Engineer: The target is an NAD-dependent epimerase/dehydratase domain-containing protein from Mesangiospermae.

Target sequence: MAYELREGVYRQPGATKNGTRSLSPPNHERGDQRARELHTVQVPRTEEMSGAEKVVGVIGGSGYIASWLVKLLLLRGYTVRATVRDPSDPKKTGHLLALEGAKERLHLFKAELLEEGSFDSVVDGCECVFHTASPVLFSAADPQAELIDPALKGTLNVLRSCAKASSIKRVVVTSSMTAVLFSAKPLTSGIVIDETWHSDPEFCEKSKLWYMLSKTLAEKAAWEFAKEKGIDLVTINPGYVIGPILQPTVNLTVQTILNFINGAQTFPNTCYRFVDVRDVTLAHILAFENHSAHGRYCVVGEVIHCHDALQILRNLYPTLHLPEKCEDEKPFSSKYEISRKKAEALGVNFTPLEVSLRDTVECLKEKGFISI

Starting minibinder: MTKKERIEELFKEFEKLQKKLFKEFEKLEKKNGDDFDDDSFEFFDVFSFEMERFARQFRKLFAKE

A model of the two together, with the target as the first chain:
């Protein structure tokens, strides 16, 4: 049965991007993440002050990826306009306002994702808009009204505001590997997943994978709108994001690491698609700064079975009592591969998983969420 | 067990896990004092991870038909 979508009808736009210029990022300075320390972020040298005199918008600025994005944009010299739902809430703003460069170059704006026109003033004058926000609904009793419609509306509200702003050269949308992986294509040994893969709305609907469906349709709507209105759109499709946190509370993906440390009884029989938040953040920035960037970017550092990921943690922290039993007695799930080639060509130098896991745990220790 | 019965059993397990995840998210929201509003992106990645094994089983059940 064909999936039915409720979208506005868009005519094919005659808009074109005027002449493109390739701007190759200097990999040896931006991609060398091996020496990064948990609490040390170097101020970029003048040759890395790529954002000087440029204004960018970050939609949904208080979240995990977004706060790292604000941090690295400020360090590159950008003036950053970040949206938050409530600028007077210190839990949403304090970690942003404390960033280096924030006093001079960070400006917070109140915005509501589902309110049309809410982003008009923030995006006007920006050269790039990074859309990282997504509505979250904890109930799926009515998937159309509670997941799909809000995801589409939130995405289109941001893009409509961007379409009005003549200053914008590119929009970078944070999508997900969720919009890549969920189709009926068989995952046989030796398959390498890449940016040509698209989650299939019919498969998601038949499987009742409503969150995957909503994310998939939101990305599709973004591409259709951008084509119609002549917006230069790039998407970043990250995997399972880990690394140090900047916000005051442990976010959902990092909570997984904390749960294992805090006495989970078993580990899941599945693979993680881990990626470091700092690499995801760099991918967003390079998606703007590299003028040749186009299309979708899968941003996954390593696919690893949970058993093997826990072994890395045991080697790093021998005193931890990590789960030793699998959740079931079945053979371990097969690994597949996700191509890193497009993100590497963009200039991302993926952080080794051992480093990401160590930095995650060290951050949790420093913030008082665990005592080792 | 018929293919239809396997699909129904899989959906029951899926709905059970979904309810559990919603409870955990609700607890985190209340404890942290913030809701997971329009700046929380990882919810979809956590949900995607938890549902991947069901997606693998759905692929097998829907393949060859």

Analyst: Every structure and binding outcome here is computed, not measured.

Engineer: What do F25L and E29K in the binder's first helix do, with F43L in its second?

Analyst: Predicted binding is weaker. Phe25 rests against the target's Phe138 and Leu252, whereas Leu25 finds no lasting partner. Leu43 keeps the target's Val136 and Leu252 but loses Phe138 and Tyr211. Lys29 gains contact with Phe138, which probably cannot make up for the missing rings.

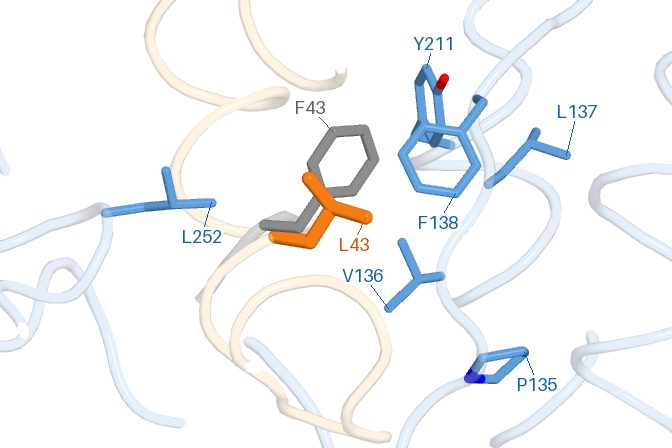
F43L near the target's Val136, Phe138, Tyr211 and Leu252, with the old side chain gray, the new one orange and target residues blue. The close-ups each come from a single predicted structure, whose polar contacts are dashed; the text counts only contacts that most of the models share.

Engineer: And F36P, S40A and F44D, in the second helix?

Analyst: The modelled interface improves, and this becomes the parent sequence. Asp44 retains the phenylalanine's contacts, adding a hydrogen bond to the target's Tyr211 and a salt bridge to Lys215, so this pocket seems to suit a polar group. Pro36, at the helix's start where proline fits well, keeps the target's Val136 and Phe138, while Ala40 settles against Ser134. The credit cannot be divided among them.

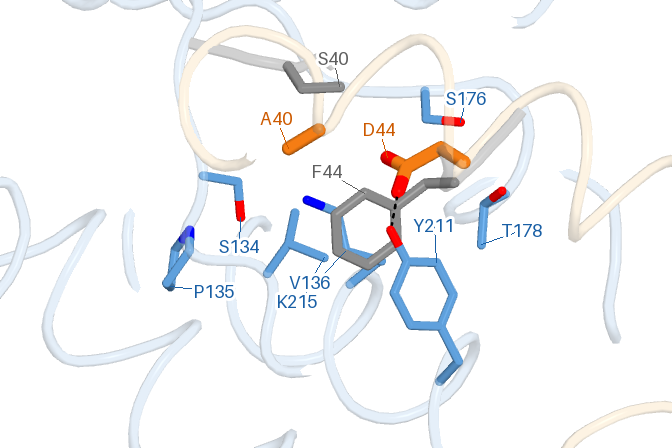
F44D and S40A with the target's Ser134, Val136, Tyr211 and Lys215.

Engineer: What about F25T alone?

Analyst: It is predicted to diminish binding. Threonine loses the target's Phe138 and only grazes Leu252. Like leucine earlier, it seems too small to span this hydrophobic patch.

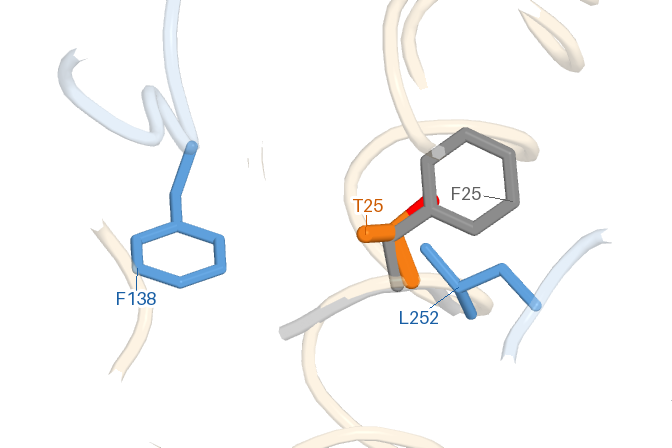
F25T beside the target's Phe138 and Leu252.

Engineer: How do E42V and E52M, both in the second helix, fare?

Analyst: The variant is expected to be a weaker binder. Glu42 hydrogen-bonds to the target's Asn251 and the backbone of Leu252, and valine occupies the site without those bonds. Met52 widens its contact from the target's Leu187 to Leu181 and Phe182, so the lost bonds are the likelier cause.

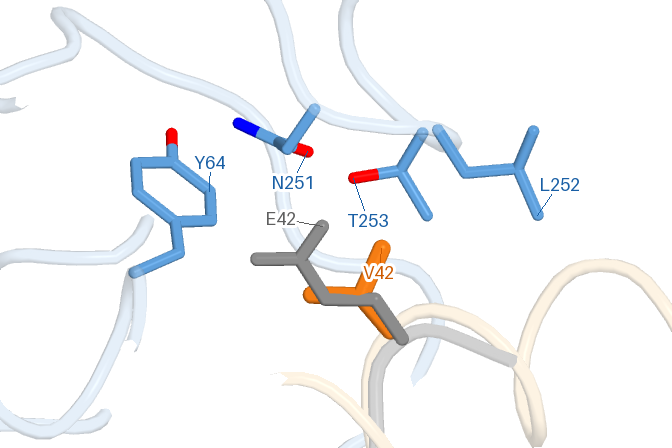
E42V among the target's Tyr64, Asn251, Leu252 and Thr253.

Engineer: And E42D?

Analyst: Predicted binding is stronger, so it carries forward. Aspartate keeps glutamate's hydrogen bonds and adds the side chain and backbone of the target's Thr253, suggesting that the shorter acid fits better. Meanwhile, the binder's Asp44 trades its salt bridge for hydrogen bonds to the target's Ser176 and Thr178.

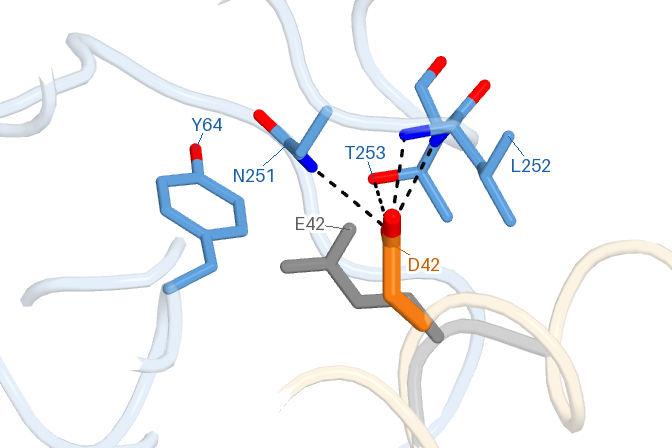
E42D among the target's Tyr64, Asn251, Leu252 and Thr253.

Engineer: What happens with F22Y in the first helix and R59Q in the second?

Analyst: Predicted binding is essentially unchanged, and the parent sequence stays. Tyr22 touches the target's Phe138 and Ala140, as phenylalanine does. Gln59 preserves arginine's hydrogen bonds to the target backbone at Ser183 and Lys185, though not Leu181, so a positive charge may be optional there.

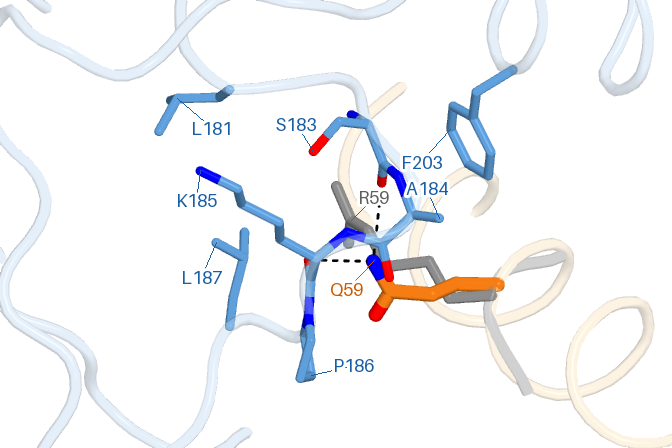
R59Q near the target's Leu181, Ser183, Lys185 and Phe203.

Engineer: Take E26W in the first helix, G33V in the connecting loop and D45H in the second helix.

Analyst: The modelled interface deteriorates sharply, with no reliable placement of the binder. In the parent sequence, Glu26 touches the target's Phe138, Gly33 brushes Lys92, and Asp45 bonds to the backbone of Val241. Added bulk or a stiffer loop could be responsible, but there are no dependable new contacts to judge by.

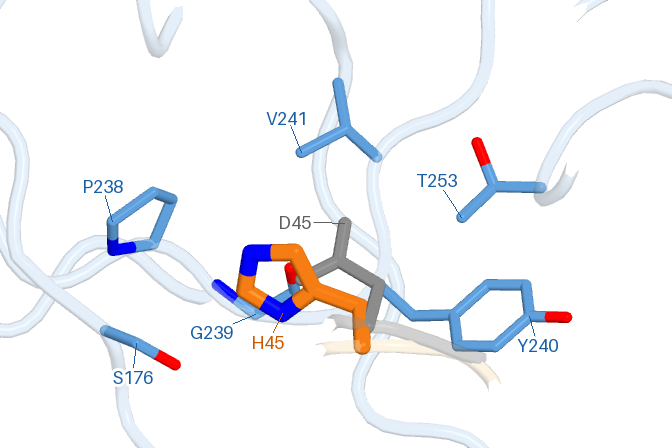
D45H with the target's Tyr240, Val241 and Thr253.

Engineer: What about N32L, ending the first helix, with D45L and R56Y in the second?

Analyst: Predicted binding is greatly reduced. Each mutation removes a hydrogen bond to the target's backbone: Asn32's to Val250, Asp45's to Val241 and Arg56's to Asn269. Leu45 stays against Val241 but has no polar group to offer, Leu32's backbone bonds to the target's Lys92 instead, and Tyr56 has no steady partner. These losses may add up.

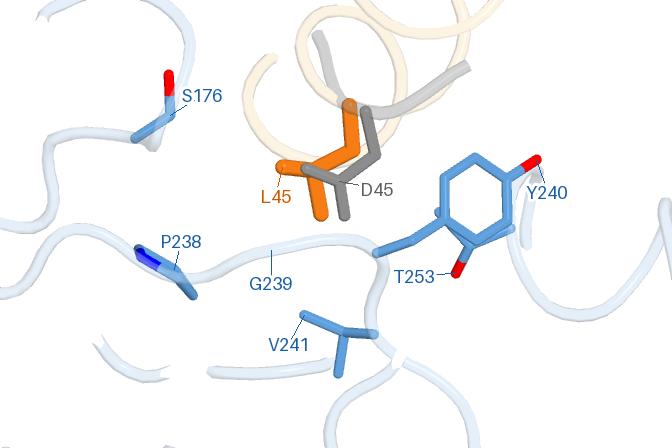
D45L with the target's Tyr240, Val241 and Thr253.

Engineer: And D37N, early in the second helix?

Analyst: Predicted binding holds about level, so it is not adopted. Asparagine loses the salt bridge to the target's Arg85 but keeps the backbone links to Ser134 and Val136. The charge appears dispensable.

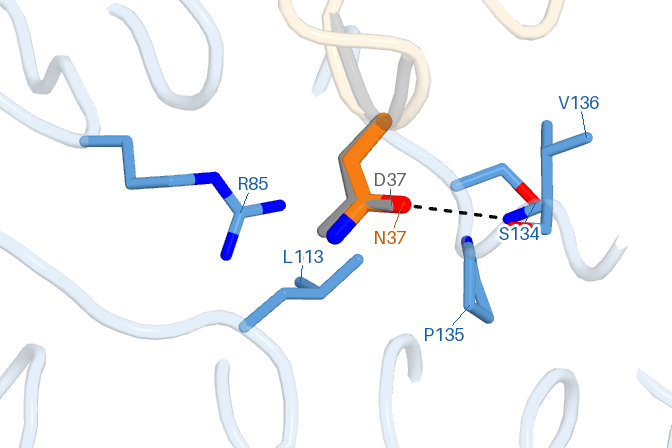
D37N near the target's Arg85, Ser134 and Val136.

Engineer: How about F14Y in the first helix, with D45Q?

Analyst: The pair is predicted to boost binding and joins the parent sequence. Tyr14 stays against the target's Lys208 and Leu209 and adds a hydrogen bond to the Lys208 backbone. Gln45 retains the bond to the target's Val241 while extending its contacts to Gly239. A longer, flexible polar side chain plausibly suits that site, though either mutation could supply the gain.

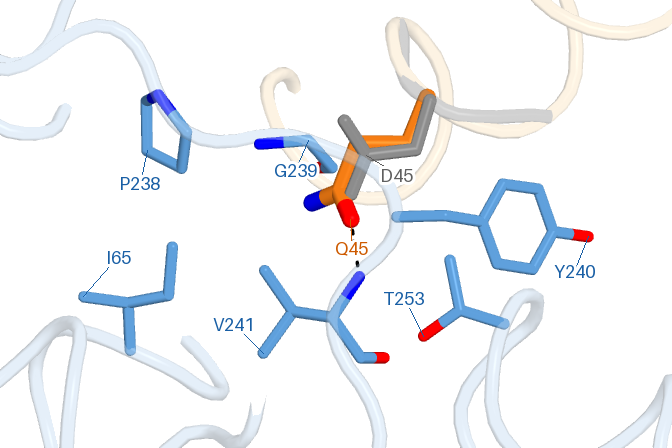
D45Q with the target's Gly239, Tyr240, Val241 and Thr253.

Engineer: What do E26Y and D37E do?

Analyst: Predicted binding barely moves, and neither is kept. Position 26 shifts from the target's Phe138 to Val136 and Leu137, bonding to the latter's backbone. Glu37 loses aspartate's hydrogen bond to Val136 but keeps the backbone pairing with Ser134. Gain and loss may cancel.

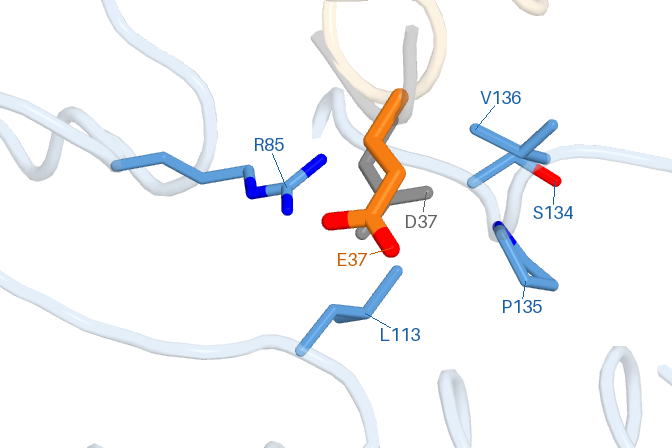
D37E near the target's Leu113, Ser134 and Val136.

Engineer: And P36N, D37V and F49M, all in the second helix?

Analyst: This variant is expected to be a weaker binder. Asn36 loses proline's contact with the target's Phe138. Val37 keeps only Leu113, giving up the Ser134 pairing that aspartate, asparagine and glutamate all maintain. Met49 still meets the target's Tyr240, Thr270 and Tyr272 but misses Pro268. Any of these could contribute.

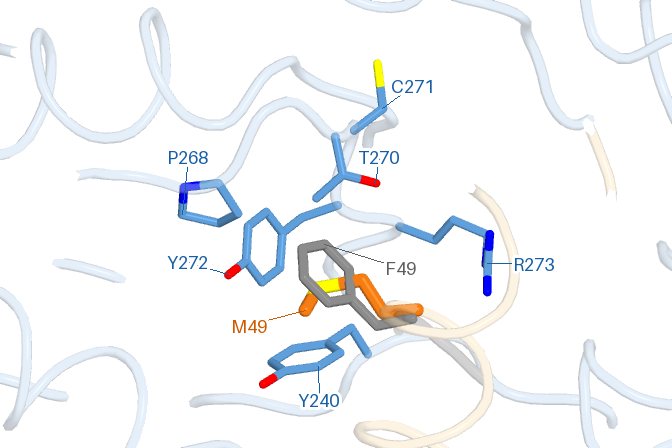
F49M with the target's Tyr240, Pro268, Thr270 and Tyr272.

Engineer: What about F11L in the first helix, with D39E and A40Y in the second?

Analyst: Predicted binding is much weaker. Leu11 loses the target's Ser207, and Glu39 lacks aspartate's salt bridge to Lys92. Tyr40 reaches beyond Ser134 to the target's Thr132, Ala133 and Thr174. Despite those extra contacts, a large ring in alanine's place may crowd the site, although that effect is not isolated.

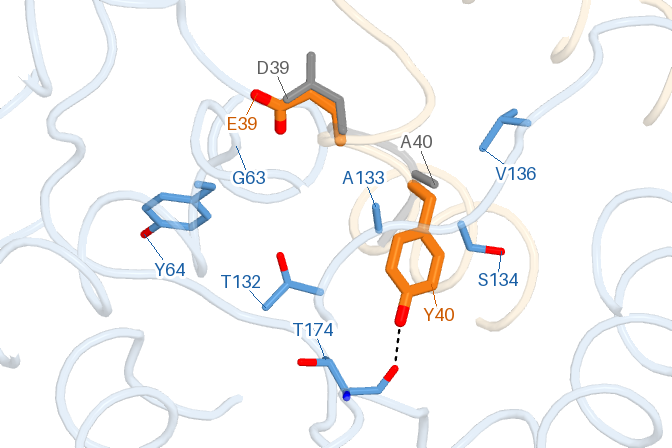
A40Y and D39E near the target's Gly63, Thr132, Ser134 and Thr174.

Engineer: How does L28W in the first helix fare with F41Q and F62Y in the second?

Analyst: Predicted binding is improved, and all three enter the parent sequence. Trp28 keeps leucine's contact with the target's Leu252, reaches Asn251 and bonds to the Val250 backbone. Gln41 gives up the target's Ser176 and Pro238 but bonds to the backbone of Thr174 and Ser175. Tyr62 remains against the target's Phe203 and Lys206 and now bonds to Ser207. Each adds hydrogen bonding while keeping some packing, which may explain the joint gain.

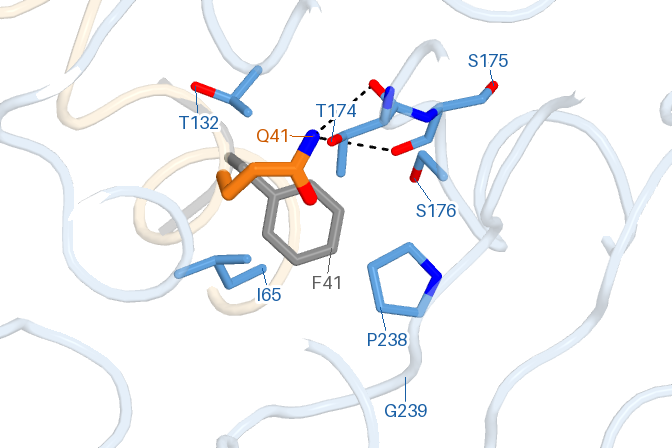
F41Q with the target's Ile65, Thr174, Ser175 and Pro238.

Engineer: And E52S?

Analyst: Predicted binding is about the same, so glutamate stays. Serine exchanges contact with the target's Phe182 and Leu187 for a hydrogen bond to Arg273, apparently an even trade.

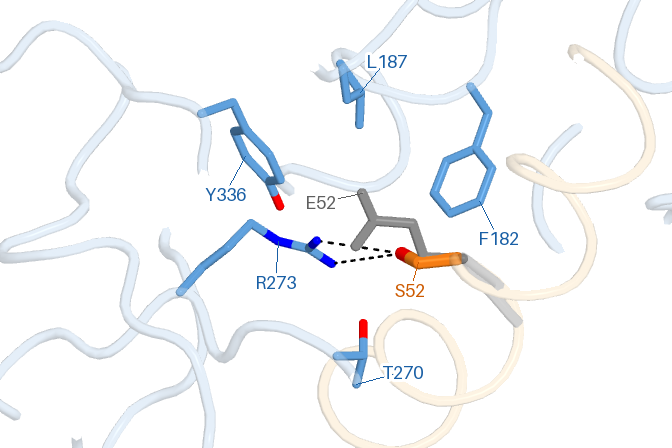
E52S near the target's Phe182, Leu187 and Arg273.

Engineer: What happens with P36Y, D44T and F49I?

Analyst: The modelled interface deteriorates badly. Tyr36 keeps the target's Val136 but loses Arg85 and Phe138. Thr44 still bonds to Tyr211, but no longer to Ser176 or Thr178. Ile49 loses the target's Pro268 and Cys271. Weakening several anchors together probably accounts for the drop.

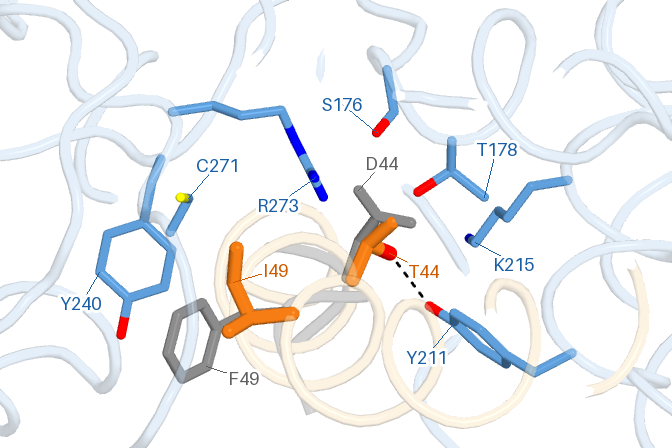
F49I and D44T with the target's Ser176, Thr178, Tyr211, Tyr240 and Cys271.

Engineer: Which design is best overall?

Analyst: The one carrying F14Y, L28W, F36P, S40A, F41Q, E42D, F44D, D45Q and F62Y. It has a confidently modelled interface and is expected to be a far stronger binder than the starting design.

Final sequence: MTKKERIEELFKEYEKLQKKLFKEFEKWEKKNGDDPDDDAQDFDQVFSFEMERFARQFRKLYAKE

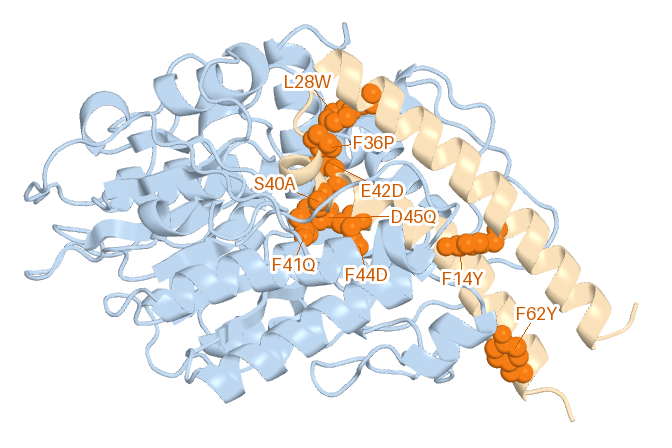
The final complex, with the target pale blue, the binder pale orange and side chains that differ from the start as orange spheres.

Engineer: What does this target want from a binder?

Analyst: The predictions favor a polar core in the second helix, flanked by aromatic side chains. The binder's Asp42 bonds to the target's loop-to-helix stretch from Asn251 to Thr253, Asp44 to Ser176, Thr178 and Tyr211, and Gln41 and Gln45 to target backbone. Around them, the binder's Phe25 and Phe43 cover the target's Phe138 and Leu252, and Phe49 meets Tyr240 and Tyr272. Rings that can also hydrogen-bond appear to suit binder positions 14, 28 and 62.

Early in the second helix, the predictions favor proline at 36, a polar residue at 37, aspartate at 39 and a small residue at 40. Positions 22, 52 and 59 tolerate the changes tried. The predictions disfavor shrinking the rings at 25, 43 and 49, or putting hydrophobic side chains at 37, 42 and 45. Only the preferences for phenylalanine at 25 and aspartate at 42 rest on single mutations that shift predicted binding, so the others are less certain.